Q: The site in question holds a tryptophan, set among other aromatic side chains with aspartates nearby. It belongs to a YqgE/AlgH family protein from Bacteroidota, and the binder is a 65-residue minibinder.

Target: MRQSTEHRIQRGQVLLAHPLLEDQNFQQSVILLADHDEQGTVGFVLNDPLEYTLPQALEGAWPALPLHVGGPVDQDSLFYLHCRPDLIPGAHSIDGFLHWGGEYDVMHEMLTRGLLHAGHIRFFAGYSGWSPNQLNQEIDEGSWAIIPGNTVNCLSYQADLYQALKGHLPPDFRLWSNAPKEPTLN

Starting design: MDYFRGVKEMFFILRFKNGVIVYRFLNDRDEVVTVKLDADGNLLSFTRIPVEDDLIWRMELERRR

Folding the sequences together gives this model.
């Protein structure tokens, strides 16, 4: 229909790392793009769990929800993806269903009151950030494949997510998709 | 030094089980400030970045226009 010169990157899309990408933060990563504009791009790694649940890491009344590493930036900050903008004011829409952020104290109160549940919300330490044009350059260099976000249940963790999605890799990516995540050194 | 000078908007206070507290806020000079204290109140880290240099706040400012 339309032959577009518009940006190929949009919030709500998912990045799959090239199988041989050697950046330790992003090796075999699946990243949801939470926001994108001329100022840059914010994403959360969906498949990098921490060994901690929220109450194991934080003081206060927290349900035993998992914590993931969302990326290398601001790992002292807590970020959250959710589908309840009706309960968490100030949230940023990703695709009309998924949202991220919102007022921290209200989010915590909704959890404490039992109004937010597992399946509504996921938590990340830190985020993944790209400066303007950086992600476009990385895609041009072959570091990432873009797939539709509706291919992934972003509110549910799946331990083998990258492997489950490798059928969405471009043909040249798929040739290398069976490579080990981190080669063993003797 | 008063690390908490001029708070306009507190984004969060995270209290960790090991006693560490992390504050993140916008100050009256339009800087995003993060203060990390240990259990005894000693400074572990302090950052202060003009809001236009913080990716998330640059995007938020665009939305507020």
């Amino acid at each position: 229909m339309r032959q577009s010169t518009e940006h190929r990157i949009q919030r709500g899309q998912v990045l799959l790392a090239h199988p041989l990408l050697e950046d330790q933060n992003f090796q075999q990563s699946v990243i949801l793009l939470a926001d994108h504009d001329e100022q840059g791009t914010v994403g959360f790694v969906l498949n990098d769990p921490l060994e901690y649940t929220l109450p194991q890491a934080l003081e206060g009344a927290w349900p035993a929800l998992p914590l993931h590493v969302g990326g290398p930036v601001d790992q002292d900050s807590l970020f959250y993806l959710h589908c309840r903008p009706d309960l968490i004011p100030g949230a940023h829409s990703i695709d009309g269903f998924l949202h991220w952020g919102g007022e921290y104290d209200v989010m915590h109160e909704m959890l404490t009151r039992g109004l937010l549940h597992a399946g509504h919300i996921r938590f990340f330490a830190g985020y993944s950030g790209w400066s303007p044009n950086q992600l476009n350059q990385e895609i041009d260099e072959g570091s990432w494949a873009i797939i539709p976000g509706n291919t992934v249940n972003c509110l549910s963790y799946q331990a083998d997510l990258y492997q489950a999605l490798k059928g969405h890799l471009p043909p040249d990516f798929r040739l290398w998709s069976n490579a080990p995540k981190e080669p063993t050194l003797n | 030094m008063d690390y908490f000078r001029g708070v306009k908007e507190m984004f969060f206070i995270l209290r960790f089980k090991n006693g560490v507290i992390v504050y993140r806020f916008l100050n009256d000079r339009d800087e995003v400030v993060t203060v990390k204290l240990d259990a005894d109140g000693n400074l572990l880290s302090f950052t202060r970045i003009p809001v236009e240099d913080d990716l998330i706040w640059r995007m938020e400012l665009e939305r507020r226009r």

What evidence is there for comparing its variants?

A: Every structure and outcome here is computed by a prediction model, and none comes from a binding measurement.

Q: Is I to T at binder position 56 likely to hurt the interaction?

A: Yes, it is predicted to hurt badly. In the starting design, I56 on the binder's helix rests against the target's V42, F79, W100 and Y127. Threonine is smaller and polar, probably a poor match for that hydrophobic cluster, and the model finds no reliable placement for the binder.

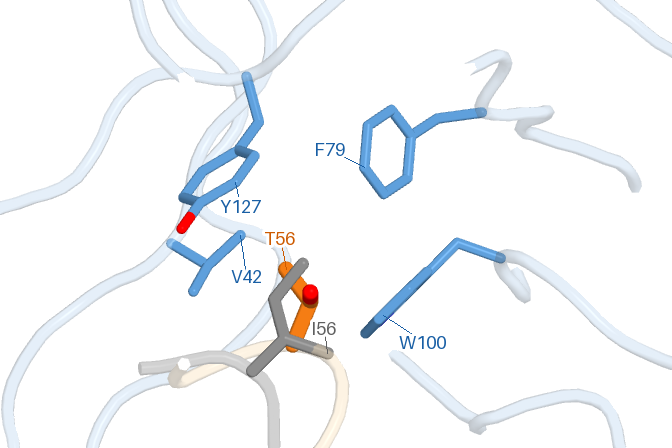
I to T at position 56, with the old side chain gray, the new one orange, and target V42, F79, W100 and Y127 blue. Here and below, any dashes link polar atoms that lie close in one sampled model; the text counts only contacts that most of the models share.

Q: Are F to N at position 12 and L to I at position 14 deleterious together?

A: Yes, severely so in the prediction. Both original residues lie on the binder's first strand and touch target S77 and Y104, and the leucine also reaches target L58 and L78. The variant has no dependable pose. Disturbed packing is a plausible cause, but neither substitution can be singled out.

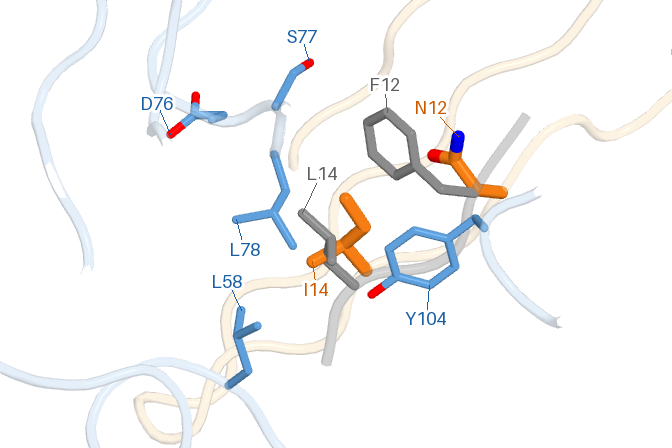
F to N at position 12 and L to I at position 14, near target L58, S77, L78 and Y104.

Q: Does M to N at position 59, with E to H at position 62, sacrifice binding strength?

A: Yes, a great deal of predicted strength is lost. On the binder's helix, M59 lies against target D35, H36 and D37, while E62 sits near the like charge of target E38. Any relief from that repulsion apparently fails to compensate, and the docking becomes uncertain. The starting design remains the running best.

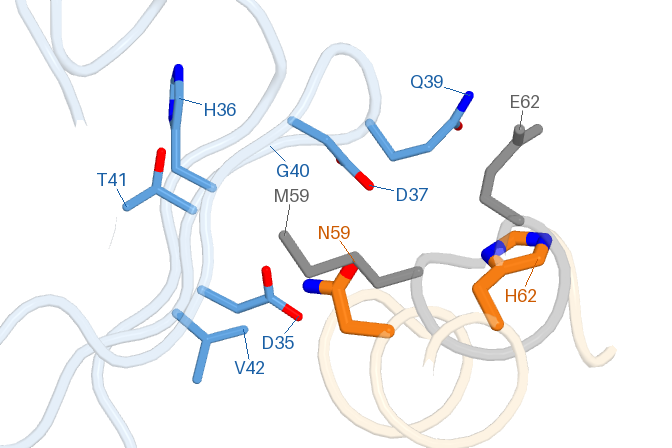
M to N at position 59 and E to H at position 62, overlaid on the earlier pose beside target D35, H36 and D37.

Q: Would S to K at position 45, with M to R at position 59, hurt the interaction?

A: No, it is expected to help. On the binder's fourth strand, S45 has no steady partner, whereas K45 forms a salt bridge with target D76. Binder R59 bridges to target D35 and D37, which methionine only touches, packs against W100 and hydrogen-bonds to the G40 backbone. Either new positive charge could explain the gain on this acidic surface. Both substitutions enter the running best.

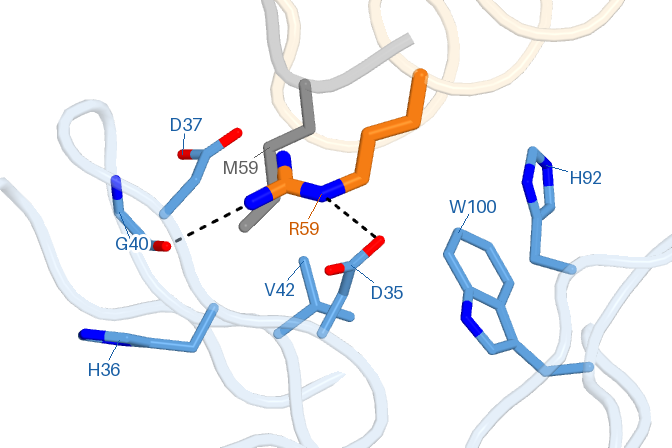
M to R at position 59, with target D35, D37, G40 and W100.

Q: Is R to K at position 64 deleterious?

A: No, it is modelled as neutral. Either side chain on the helix only grazes target E103. Binder R59 loses its hydrogen bond to target G40 at no evident cost, and the running best keeps R64.

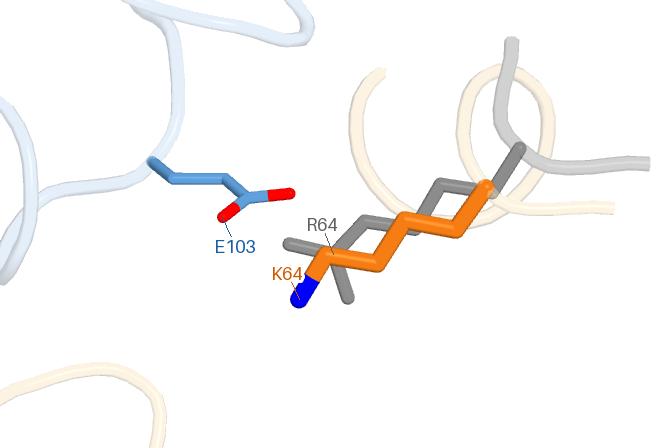
R to K at position 64, beside target E103.

Q: Does R to I at position 59 sacrifice strength?

A: Yes, predicted strength falls. Isoleucine touches target D35, H92 and W100, but cannot supply arginine's two salt bridges or its hydrogen bond to the target backbone. This suggests that the position rewards charge beyond simple packing, and the arginine stays.

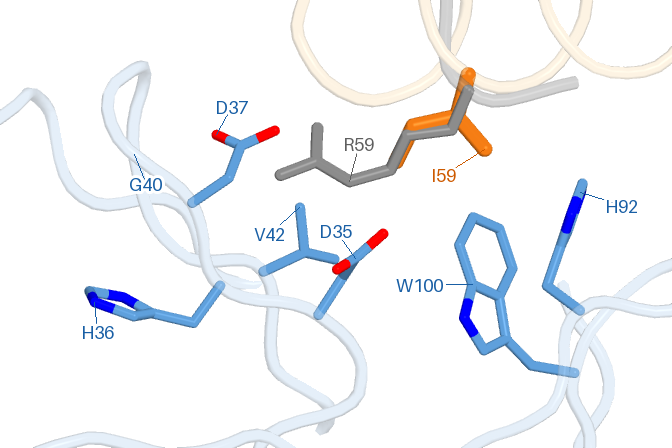
R to I at position 59, with target D35, D37, H92 and W100.

Q: Is L to Q at position 55 likely to hurt?

A: No, the model says it should help. Leucine in this binder loop leans on target G40 and V42. Glutamine packs against target G40 and Y127 and adds hydrogen bonds to the backbone of Q39 and W130. These probably outweigh the loss of a hydrogen bond from binder R58 to target Q39, and binder D54 nearing the like-charged target D74. This design becomes the running best.

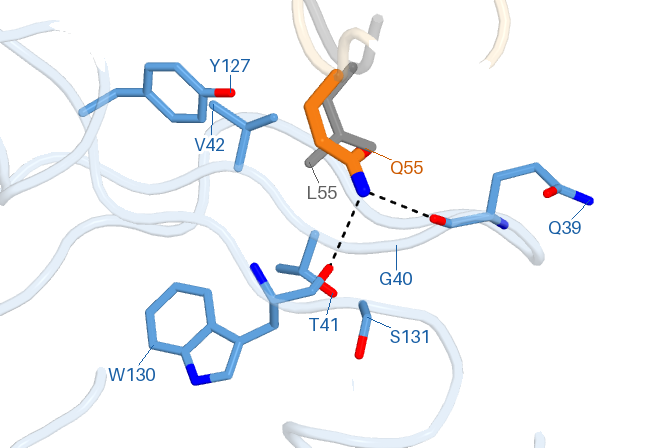
L to Q at position 55, with target Q39, G40, Y127 and W130.

Q: Is I to L at position 56 deleterious?

A: Yes, the computed penalty is large, so isoleucine stays. Leucine meets the same target residues, V42, F79, W100 and Y127, and although binder Q55 slips off target G40, the contacts do not explain so steep a drop. The cluster may be sensitive to where the side chain branches.

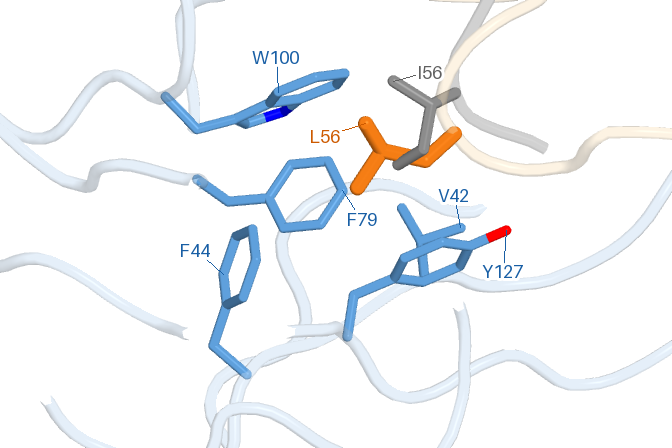
I to L at position 56, among target V42, F79, W100 and Y127.

Q: Does K to Y at position 36, with I to V at position 56, sacrifice strength?

A: Yes, predicted binding is far weaker, and neither is kept. On the binder's third strand, tyrosine replaces a salt bridge to target D76 with a hydrogen bond and packing. The shorter valine no longer reaches target V42. Binder K45 and E60 also lose their bonds to target D76 and H92, respectively, so the damage could have several sources.

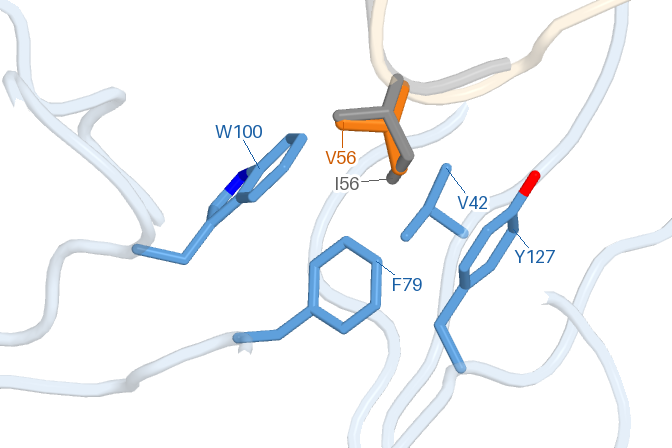
I to V at position 56, among target V42, F79, W100 and Y127.

Q: Would I to L at position 56, paired with R to E at position 58, hurt the interaction?

A: Yes, it is predicted to do serious harm, leaving no trustworthy pose. In the running best, R58 on the helix forms a salt bridge with target D37 and rests on Q39. Glutamate would probably repel that aspartate, though the leucine is already very costly alone.

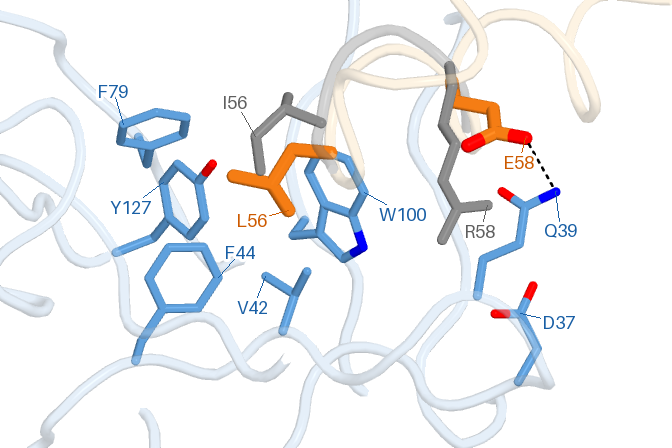
I to L at position 56 and R to E at position 58, with target D37, Q39, F79 and W100.

Q: Are K to R at position 17 and Q to F at position 55 deleterious?

A: Yes, the pair is deleterious in the model and is dropped. In its binder loop, arginine keeps lysine's contacts with target A57 and L58 and adds hydrogen bonds to the backbone of target P55 and L58. Phenylalanine lies against target D35, D37 and V42, but gives up glutamine's hydrogen bonds. That loss is a plausible cause, though it is not isolated.

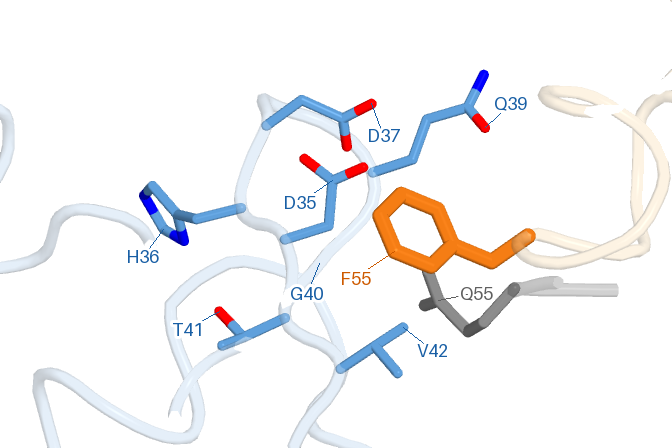
Q to F at position 55, with target D35, D37, Q39 and V42.

Q: Does K to Q at position 36 sacrifice strength?

A: No, predicted strength is about preserved. The salt bridge to target D76 becomes a hydrogen bond, perhaps enough because binder K45 also pairs with that aspartate. The running best retains K36.

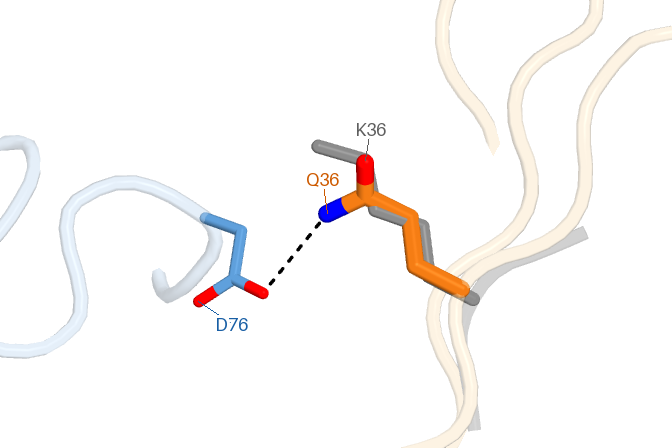
K to Q at position 36, beside target D76.

Q: Is R to T at position 58 likely to hurt?

A: Yes, the prediction is that it does. Threonine loses the salt bridge to target D37 and scarcely reaches Q39, while binder Q55 stops packing against target G40. Arginine's length and charge both seem useful.

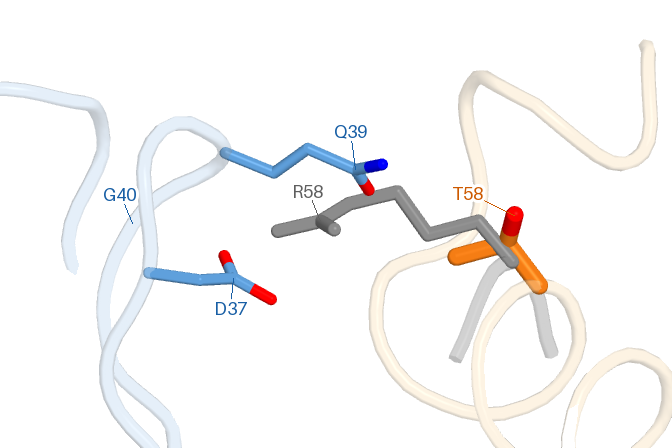
R to T at position 58, with target D37, Q39 and G40.

Q: Is R to L at the same position deleterious?

A: Yes, it is computed to be strongly deleterious. Leucine still touches target Q39, but the D37 salt bridge is again gone, as is the contact between binder Q55 and target G40. Both replacements point to the value of the charge, though the contacts leave leucine's larger penalty unexplained. Arginine stays.

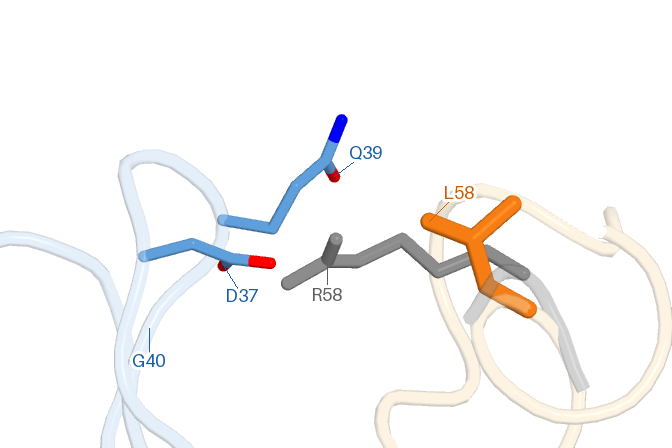
R to L at position 58, with target D37, Q39 and G40.

Q: Does F to Q at position 12, with R to K at position 24, sacrifice strength?

A: No, predicted strength improves. Glutamine gives up phenylalanine's contact with target S77 but keeps Y104, and it both touches target L78 and hydrogen-bonds to its backbone. On the binder's second strand, lysine preserves the salt bridge to target D74. Elsewhere, binder K17 gains a salt bridge to target E59. The new hydrogen bond may contribute, but the credit belongs to the pair, and both join the running best.

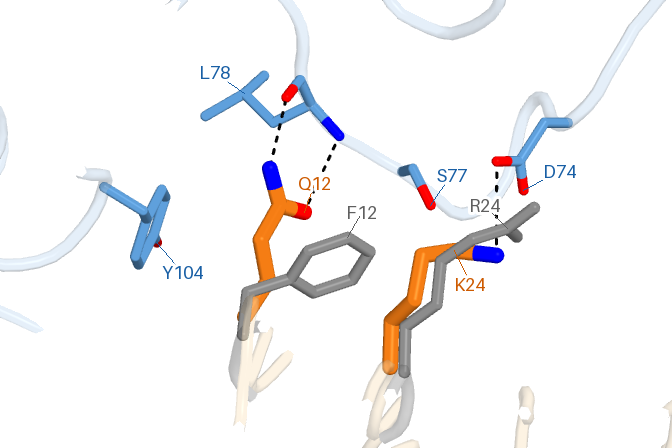
F to Q at position 12 and R to K at position 24, with target D74, S77, L78 and Y104.

Q: Would K to S at position 17 hurt the interaction?

A: No, the modelled interaction stays much the same. Serine loses lysine's packing and its salt bridge to target E59, but hydrogen-bonds to the backbone of target Q56 and A57. The main-chain bond to target A57 survives, which may explain the tolerance. The running best keeps lysine.

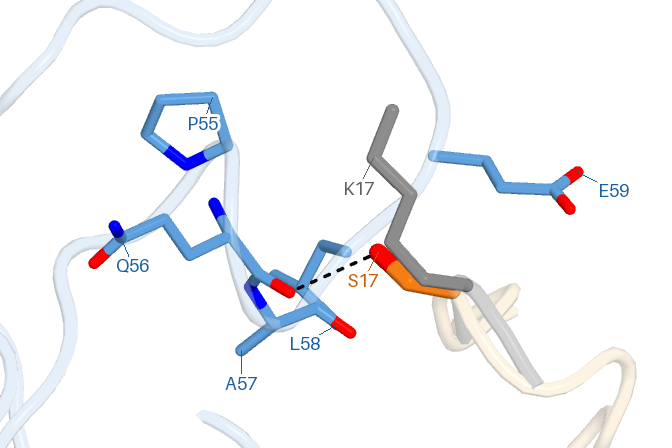
K to S at position 17, with target Q56, A57, L58 and E59.

Q: Are Q to V at position 12 and E to D at position 60 deleterious?

A: Yes, they are expected to weaken binding. Valine keeps target Y104 but loses the packing and hydrogen bond at L78. On the helix, binder E60 rests on target W100 and hydrogen-bonds to H92 and the G102 backbone, whereas the shorter aspartate only brushes target G90 and H92. Either loss could be responsible, and neither substitution is kept.

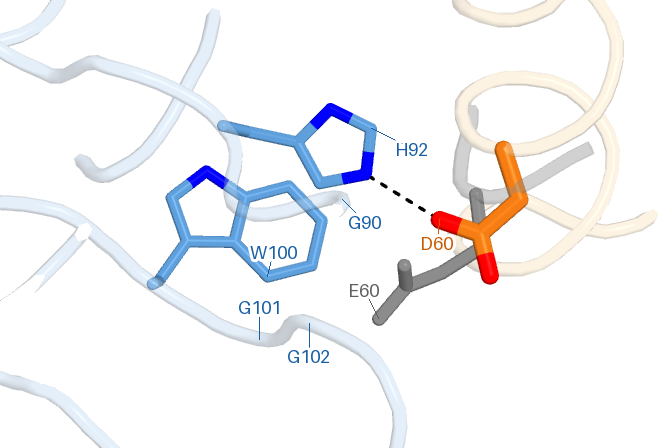
E to D at position 60, with target G90, H92, W100 and G102.

Q: Which design is best overall?

A: It carries F to Q at position 12, R to K at position 24, S to K at position 45, L to Q at position 55 and M to R at position 59. It ranks far above the starting design, with a confidently predicted interface.

Its sequence: MDYFRGVKEMFQILRFKNGVIVYKFLNDRDEVVTVKLDADGNLLKFTRIPVEDDQIWRRELERRR

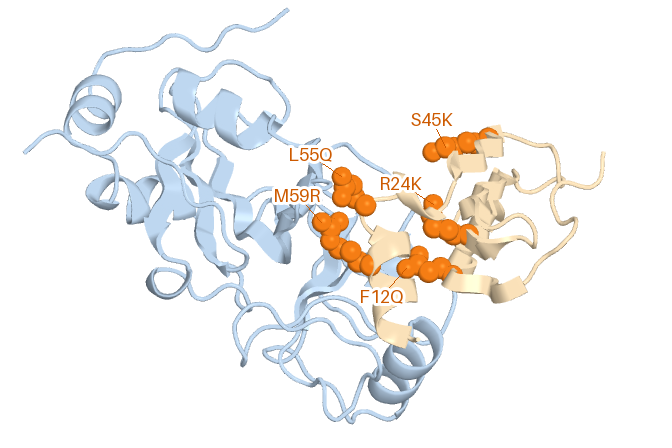
The whole final complex, with the target pale blue, the binder pale orange and side chains that differ from the start as orange spheres.

Q: What does this target want from a binder?

A: The predictions favor isoleucine at binder position 56, seated against target V42, F79, W100 and Y127. They also favor positive charges facing the target's aspartates: arginines at binder positions 58 and 59 for the D35 and D37 patch, and lysines at 24, 36 and 45 for D74 and D76, although glutamine serves about equally at 36.

The favored design also reaches the target backbone with polar side chains, namely glutamines at 12 and 55 and glutamate at 60. Of these, only position 55 is supported by a single substitution. Binder L14 and F16 supply hydrophobic packing, and the main chain at 15 and 17 pairs with target E59 and A57. Serine at binder position 17 and lysine at 64 are tolerated.

The predictions argue against removing the charge at binder position 58 or 59, placing a hydrophobic residue at 55, or replacing the isoleucine at 56, even with something as similar as leucine.